The target is a Holliday junction DNA helicase RuvB C-terminal domain-containing protein from an unclassified Spiroplasma.

Target sequence: MEIYKFGLTNQEISYLKLLYKHSVLGIETIQQVMGLQQQIIIKLIEPILIRNFLVEKTFKGRKITEKAIQWLEKEILV

Starting nanobody binder, numbered sequentially along the chain: QVQLVESGGGLVQAGDSLRLACAASGITFSINLRGWFRQAPGKEREYIARIRESGGIAYYADSVKGRYTISRDNAKNTAYLQMNSLKPEDTANYYCAAVDLYFSNGEINFPLYWGQGTQVTVSS

Co-folded model of the target and the binder:
Amino acid sequence: MEIYKFGLTNQEISYLKLLYKHSVLGIETIQQVMGLQQQIIIKLIEPILIRNFLVEKTFKGRKITEKAIQWLEKEILV
Amino acid sequence: QVQLVESGGGLVQAGDSLRLACAASGITFSINLRGWFRQAPGKEREYIARIRESGGIAYYADSVKGRYTISRDNAKNTAYLQMNSLKPEDTANYYCAAVDLYFSNGEINFPLYWGQGTQVTVSS
Repeated sequence: MEIYKFGLTNQEISYLKLLYKHSVLGIETIQQVMGLQQQIIIKLIEPILIRNFLVEKTFKGRKITEKAIQWLEKEILV
Repeated sequence: QVQLVESGGGLVQAGDSLRLACAASGITFSINLRGWFRQAPGKEREYIARIRESGGIAYYADSVKGRYTISRDNAKNTAYLQMNSLKPEDTANYYCAAVDLYFSNGEINFPLYWGQGTQVTVSS
């Protein structure tokens, strides 16, 4: 099972699923949809995702990487 | 209630080609991912191919790469699997799968739906 490959929790997986649908979102939209304080997202959720190259911060917001998309598709299908 | 119906299976000889179709109905939002799997008797289900709705990007298992092509027609909500140079070891029940995103209680859900399967039998 690939979920333990990066040590991700349900919150990090939900974050990735949100960006899988929308490709790029601003932090305020992510906060509103997830129902979490922005500080929790930035300090507790995003670091492992960024460190593993699953999410990038860009001028347009947070973007899911192709690495994360392929991993998530395998987790959904397999 | 997404429903998937596979068609196009049958009995063919080694070296033949066959085209499978997977028609989807009852879509709640939009299908984001369509896949093909197969299961031969006494074996575990094997992933074959998938196609991403965004960009139409396709991926293949090594066992079928170069011989199979997945495609889609979004207007018909149908995915296709073109199978060329068929071998007896390709004999299996072929299943279509789809992921249909829906939003519920502030969460995005990725339910996975399966078709009933279509039998492909390749004789020597």

All structures and binding effects described here are predicted by computation, not measured.

## Mutant 1

The p.Leu101Glu mutant should bind less avidly than the baseline, initially the starting nanobody. Leu101, in CDR3, rests against target Lys21, and the mutant cannot be placed reliably on the target. Although glutamate could pair with lysine, the result suggests that this site prefers a nonpolar contact, perhaps with the lysine's hydrocarbon stem.

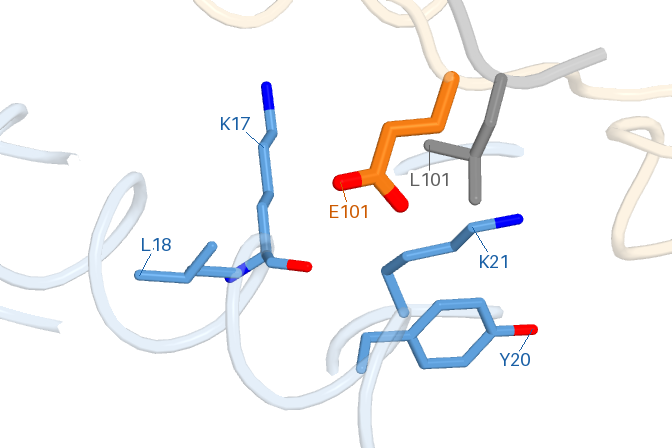
p.Leu101Glu overlaid on the baseline pose near target Lys17, Tyr20 and Lys21, with the old side chain gray, the new one orange and target residues blue. Dashes in these pictures mark polar contacts in a single prediction; the text follows the consensus of the predictions, so the two can differ.

## Mutant 2

With p.Arg52Ile + p.Gly106Met, predicted binding goes down. Arg52 in CDR2 forms salt bridges with target Glu66 and Glu73 and lies against Ile69, while Gly106 in CDR3 only grazes target Val33. No dependable pose emerges. Losing the charge pairing is a plausible cause, though methionine's added bulk may also matter.

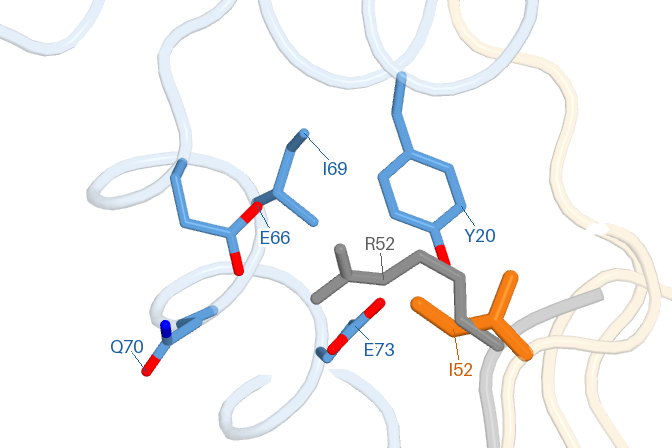
p.Arg52Ile overlaid on the baseline pose near target Glu66, Ile69 and Glu73.

## Mutant 3

For p.Arg52Met + p.Phe103Leu + p.Ile108Val + p.Leu112Val, predicted binding is lower. Methionine is flexible like arginine but cannot form salt bridges. The other swaps shrink CDR3 side chains: Phe103 against target Val33, Ile108 against Leu18, and Leu112 at the fringe of Ile76 and Leu77. The pose is uncertain, and no swap can be singled out.

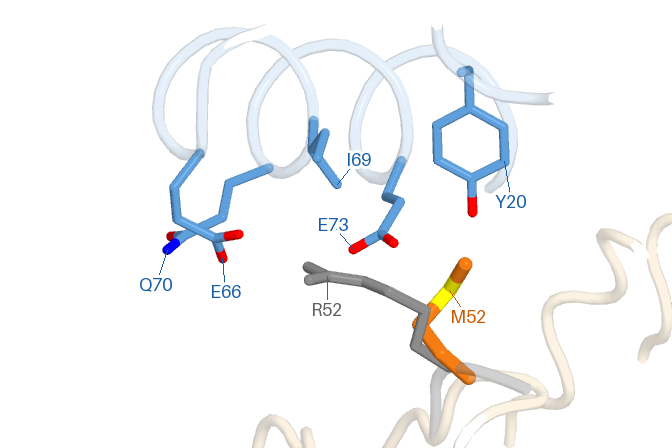
p.Arg52Met overlaid on the baseline pose near target Glu66, Ile69 and Glu73.

## Mutant 4

The predicted effect of p.Leu33Ile + p.Leu101Pro is reduced target engagement. In the baseline, Leu33 of CDR1 contacts target Glu73 and Leu77, and Leu101 meets target Lys21. The mutant has no reliable placement. Isoleucine branches closer to the backbone and proline constrains the loop, so either could disturb the fit.

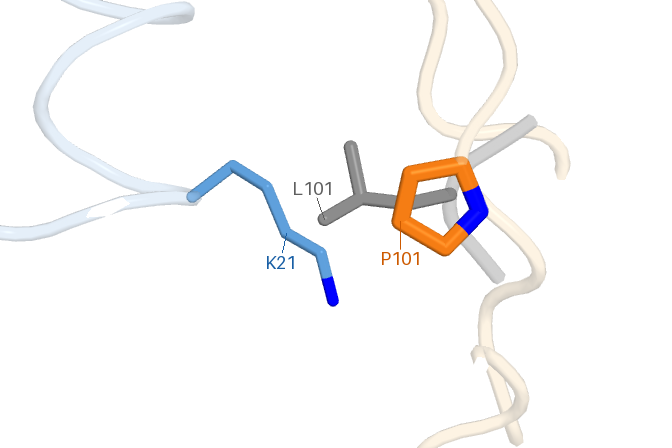
p.Leu101Pro beside target Lys21.

## Mutant 5

In the p.Asn32Gln variant, the modelled interaction is strengthened. Asn32 in CDR1 only brushes target Tyr20 and Lys21, whereas glutamine settles against Tyr20. Its extra methylene probably supplies the reach while keeping the polar amide. Binder Val99, already against target Ile76, also gains contact with Leu77. This mutant becomes the baseline.

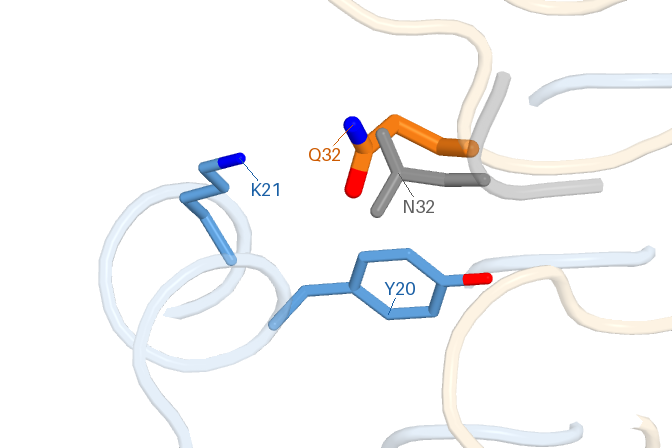
p.Asn32Gln beside target Tyr20 and Lys21.

## Mutant 6

The p.Arg52Leu mutant should bind far less avidly than the baseline, and its pose is unresolved. Leucine might suit target Ile69 but offers no charge to Glu66 or Glu73. Because this swap stands alone, it supports the inference that arginine's salt bridges anchor the binder, consistent with mutants 2 and 3.

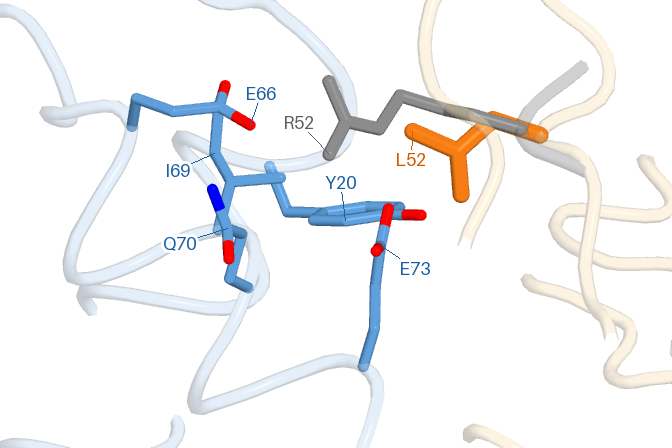
p.Arg52Leu overlaid on the baseline pose near target Glu66, Ile69 and Glu73.

## Mutant 7

With p.Phe110His + p.Leu112Ile, predicted binding goes up. Phe110 in CDR3 lies against target Lys17, Tyr20 and Ile76. Histidine gives up Tyr20 but keeps the others and hydrogen bonds to Lys17, so a polar ring may suit this partly charged surface. Ile112 touches target Leu77, as leucine does in the baseline.

Elsewhere, binder Gln32, Tyr47 and Leu101 gain contacts with target Lys21, Val78 and Tyr20, respectively, while binder Arg50 loses Leu77 and Ile108 loses Leu18. Both swaps enter the baseline and share the credit.

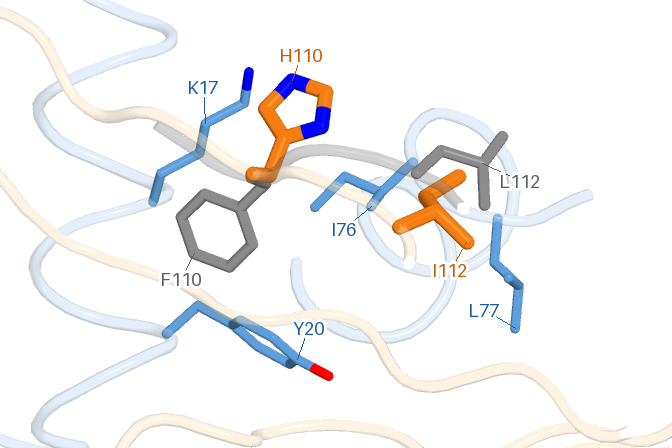
p.Phe110His + p.Leu112Ile among target Lys17, Tyr20, Ile76 and Leu77.

## Mutant 8

For p.Ser30Asn + p.Ile108Val, predicted binding is much lower. Ser30 in CDR1 skims target Lys21, and Ile108 now sits against target Ser14 and Lys17. One swap enlarges a polar side chain and the other trims a nonpolar one. Without a trustworthy pose, the contacts cannot explain the loss.

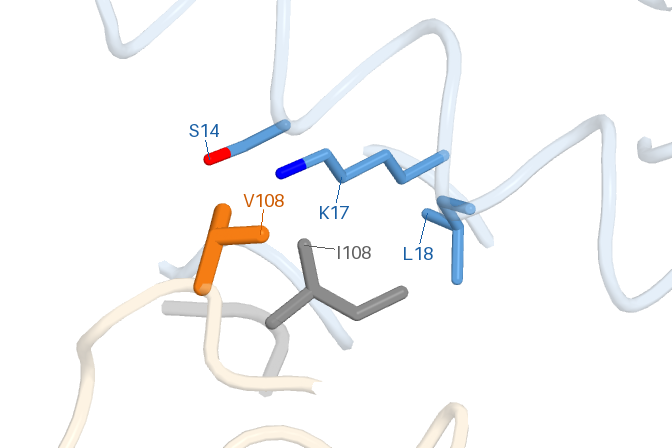
p.Ile108Val overlaid on the baseline pose near target Ser14, Lys17 and Leu18.

## Mutant 9

The predicted effect of p.Tyr59Leu + p.Glu107Ile + p.Ile108Val + p.Pro111Asp is improved engagement. In CDR2, Leu59 forfeits tyrosine's hydrogen bonds to target Glu66 and Gln70 and only grazes Gln70 and Glu73. In CDR3, Ile107 reaches target Ser14, where glutamate has no stable contact. Val108 keeps target Lys17, adds Leu18 and forms a backbone hydrogen bond to Ser14. Neither residue at binder position 111 engages steadily.

Binder Arg50, Arg52 and Ile112 gain contacts with target Val78, Glu73 and Ile76, respectively, while His110 no longer rests against Lys17. Closer seating of CDR3 may outweigh the lost tyrosine bonds, although valine's presence in mutants 3 and 8 shows that it guarantees no gain. All four swaps join the baseline.

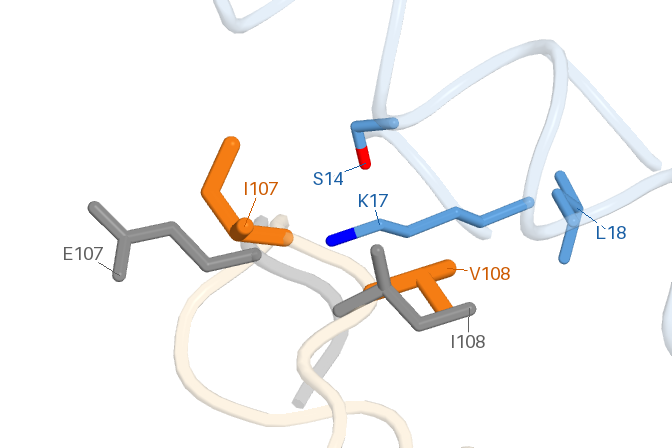
p.Glu107Ile + p.Ile108Val beside target Ser14, Lys17 and Leu18.

## Mutant 10

In the p.Val99Gln + p.Leu101Lys + p.Ile107Thr + p.Ile112Leu variant, the modelled interaction is greatly weakened. Baseline Val99 covers target Ile76 and Leu77, Ile112 meets Ile76, and Ile107 meets Ser14. Leu101 contacts target Tyr20 and Lys21, with a backbone hydrogen bond to the latter. The mutant's placement is uncertain. Polar glutamine on a hydrophobic patch and a positive charge beside Lys21 are both plausible liabilities.

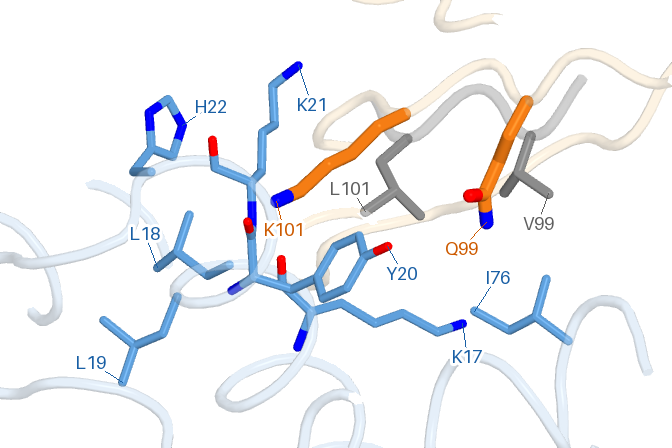
p.Val99Gln + p.Leu101Lys overlaid on the baseline pose near target Tyr20, Lys21 and Ile76.

## Mutant 11

The p.Ser30Tyr + p.Leu33Ile mutant should bind far less avidly than the baseline. Neither new residue holds a steady contact, so Ser30's light touch on target Lys21 and Leu33's contacts with Glu73 and Leu77 disappear. The binder shifts: Val99, Leu101 and Val108 gain target Tyr20, Lys17 and Ser14, respectively, but framework Phe37 loses Leu77, and Tyr47 and Arg50 lose Val78. The gains apparently cannot offset losing hold of the target's C-terminal end.

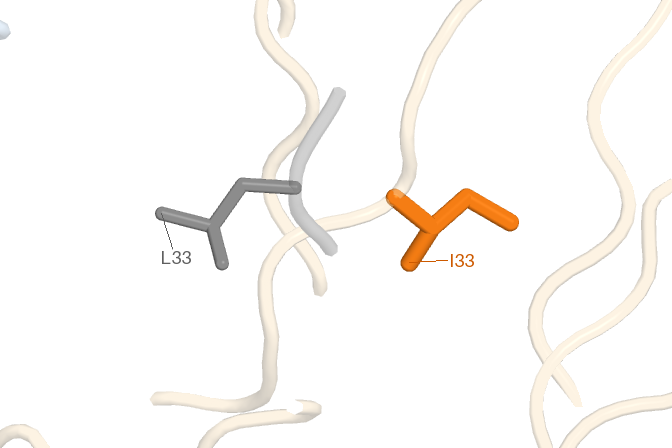
p.Leu33Ile with the baseline binder overlaid on the mutant's pose, and no target residue near enough to draw.

## Mutant 12

With p.Leu101Val + p.Phe103Val, predicted binding goes up. Val101 retains target Tyr20, Lys21 and the backbone hydrogen bond, and adds Lys17. Val103 keeps phenylalanine's contact with target Val33. Binder Arg50 gains a hydrogen bond to target Gln70, and Val108 replaces Ile107 against target Ser14. Compact nonpolar side chains may let CDR3 sit closer, though their separate contributions are unknown. Both swaps enter the baseline.

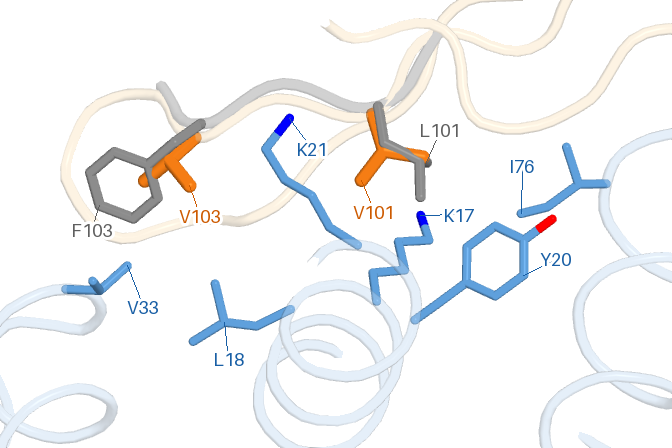
p.Leu101Val + p.Phe103Val beside target Lys17, Tyr20, Lys21 and Val33.

## Mutant 13

For p.Val108Ile, predicted binding is much lower. Isoleucine still touches target Ser14, Lys17 and Leu18, but the backbone hydrogen bond to Ser14 is gone. Its extra carbon may hold the loop too far out. This isolated reversal favors valine in the present loop, whereas mutants 3 and 8 suggest that the benefit depends on the surrounding residues.

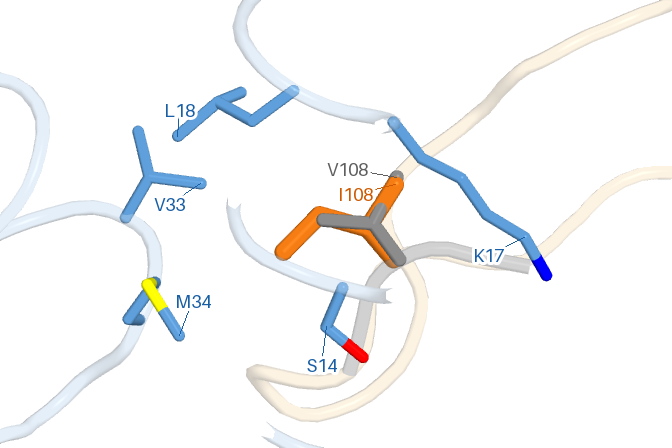
p.Val108Ile beside target Ser14, Lys17 and Leu18.

## Mutant 14

The predicted effect of p.Leu59Asn + p.Val101Tyr is sharply reduced engagement. Asn59 loses leucine's faint contact with target Gln70 and Glu73. Tyr101 keeps target Lys17 and Tyr20 but loses Lys21, including the backbone hydrogen bond, and binder Arg52 no longer lies against target Glu73. The aromatic ring may be too bulky here, though the swap at 59 could contribute.

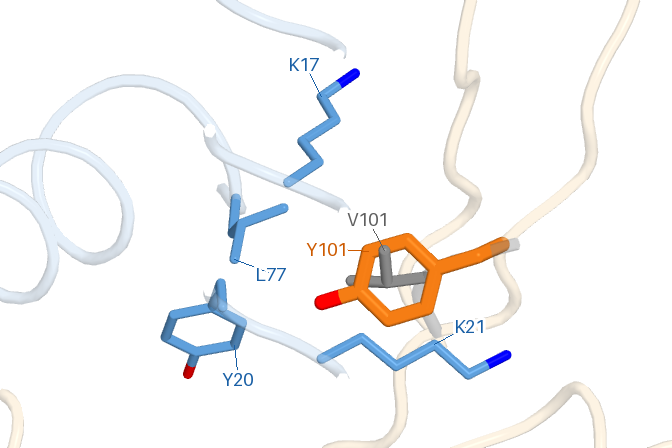
p.Val101Tyr beside target Lys17, Tyr20 and Lys21.

## Mutant 15

In the p.Leu59Tyr + p.Val103Pro variant, the modelled interaction is greatly weakened. The original tyrosine returns near target Gln70, and proline replaces the valine against target Val33. No reliable pose shows whether tyrosine's hydrogen bonds recover. Proline may distort CDR3, but its effect is not isolated.

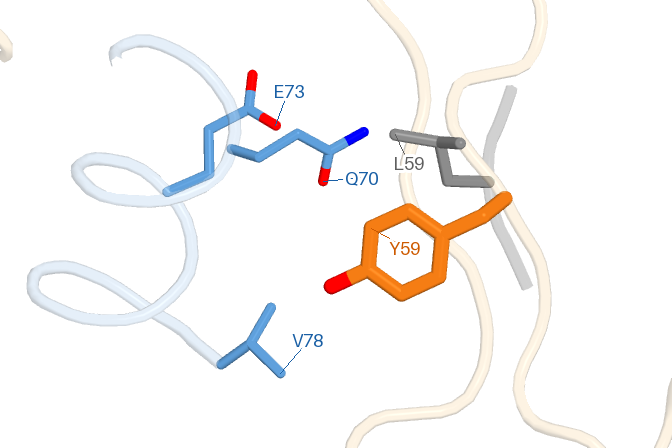
p.Leu59Tyr overlaid on the baseline pose near target Gln70, Glu73 and Val78.

## Mutant 16

The p.Leu33Gly + p.Arg50Ser + p.Ala97Val + p.Val108Leu mutant should bind far less avidly than the baseline. Gly33 abandons target Glu73 and Leu77 and merely brushes Tyr20. In CDR2, Ser50 hydrogen bonds to target Glu73 but lacks arginine's salt bridge there and its contacts with Gln70 and Val78. Val97 loses alanine's slight contact with target Leu77. Leu108 keeps valine's neighbors but not the backbone hydrogen bond to target Ser14.

The pose shifts, moving binder Phe37 from target Leu77 to Val78 and Tyr47 from Val78 to Lys74. Binder Arg52 loses its salt bridge to target Glu66 and bonds to the Tyr20 backbone. Several anchors probably give way together.

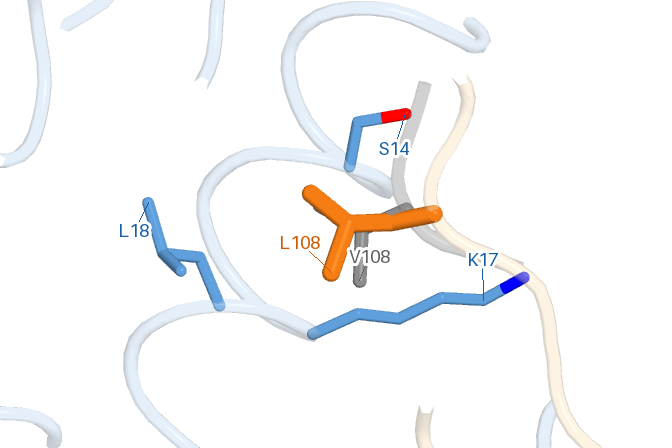
p.Val108Leu beside target Ser14, Lys17 and Leu18.

## Mutant 17

With p.Leu59Tyr + p.Asp100Ser + p.Val103Pro + p.Asn105Gly, predicted binding falls steeply. Tyr59 only grazes target Gln70, without its original hydrogen bonds, and Pro103 still meets target Val33. CDR3 positions 100 and 105 make no steady contact before or after.

Binder Val108 gains a backbone hydrogen bond to target Lys17, while His110 bonds to the Ile76 backbone and touches Leu77. However, binder Leu33 and Phe37 lose target Leu77, and Tyr47 loses Val78. As in mutant 11, these hydrophobic losses may dominate.

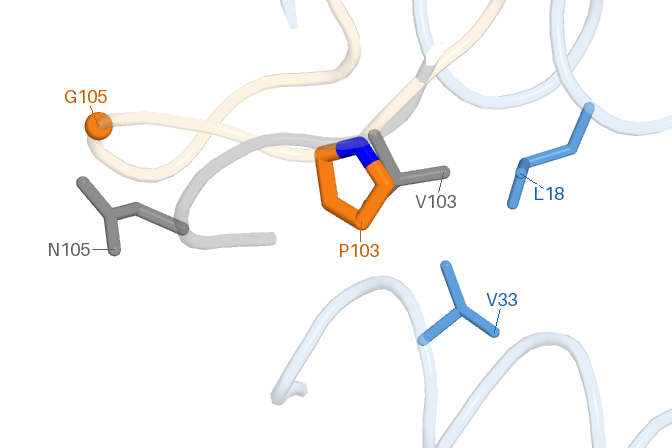
p.Val103Pro + p.Asn105Gly near target Leu18 and Val33.

## Mutant 18

For p.Gly35Ala + p.Gly106Asp, predicted binding is much lower. Ala35 in CDR1 skims target Leu77, as glycine does. Gly106 brushes target Val33 and Met34, whereas aspartate presses against Met34. Binder Arg52 and Leu59 gain target Tyr20 and Gln70, respectively, but Arg52 stops lying against Glu73, and Arg50 loses Val78 and its hydrogen bond to Gln70. A charge beside methionine, or the loss of glycine's flexibility, may be responsible.

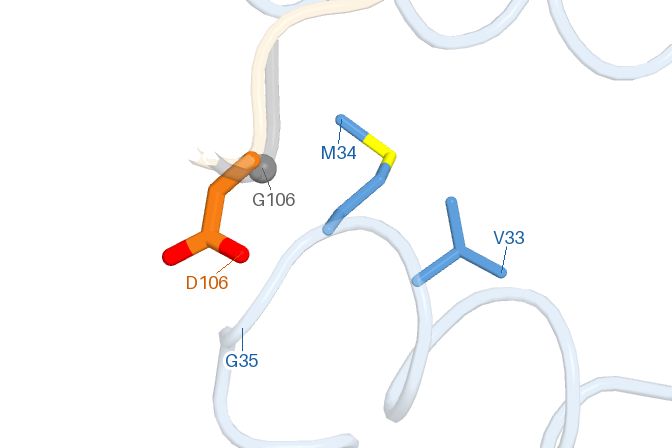
p.Gly106Asp beside target Val33, Met34 and Gly35.

## Final design

Mutant 12 is the best design overall, with a confidently modelled interface and far better predicted binding than the start. It carries p.Asn32Gln + p.Tyr59Leu + p.Leu101Val + p.Phe103Val + p.Glu107Ile + p.Ile108Val + p.Phe110His + p.Pro111Asp + p.Leu112Ile.

Final sequence: QVQLVESGGGLVQAGDSLRLACAASGITFSIQLRGWFRQAPGKEREYIARIRESGGIALYADSVKGRYTISRDNAKNTAYLQMNSLKPEDTANYYCAAVDVYVSNGIVNHDIYWGQGTQVTVSS

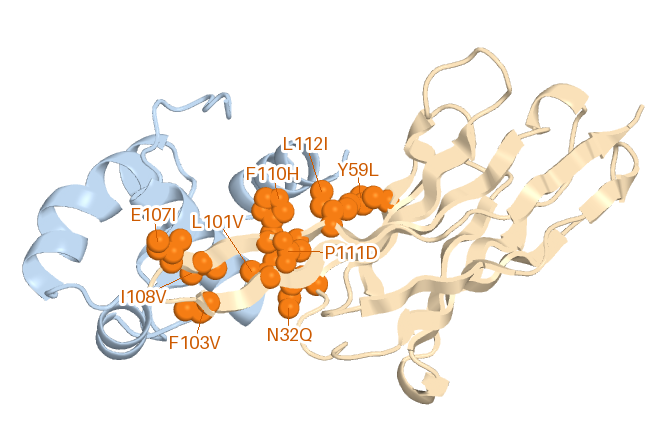
The final complex, with the target pale blue, the binder pale orange and the side chains that differ from the start as orange spheres.

## What the target wants

At target Glu66 and Glu73, the predictions favor positive charge: binder Arg52 pairs with both, and Arg50 pairs with Glu73 while hydrogen bonding to Gln70. Target Ile76, Leu77 and Val78 call for nonpolar or aromatic cover, supplied by binder Leu33, Phe37, Tyr47, Val99, Ile112 and Trp114.

Along target Ser14 to Lys21, the predictions favor compact valines at binder positions 101 and 108, which permit backbone hydrogen bonds to Lys21 and Ser14. Binder Val103 suffices against target Val33. Polar partners complete this face, with binder Gln32 against target Tyr20 and Lys21, Ser30 bonding to Lys21, and His110 bonding to Lys17.

The clearest predicted liabilities, each tested alone, are leucine at binder position 52, glutamate at 101 and isoleucine at 108 in the final loop. Combined swaps argue more tentatively against lysine or tyrosine at 101, proline at 101 or 103, and replacing binder Ser30, Leu33 or Gly106. New contacts elsewhere are unlikely to pay if the binder loses its hold on target Leu77 and Val78.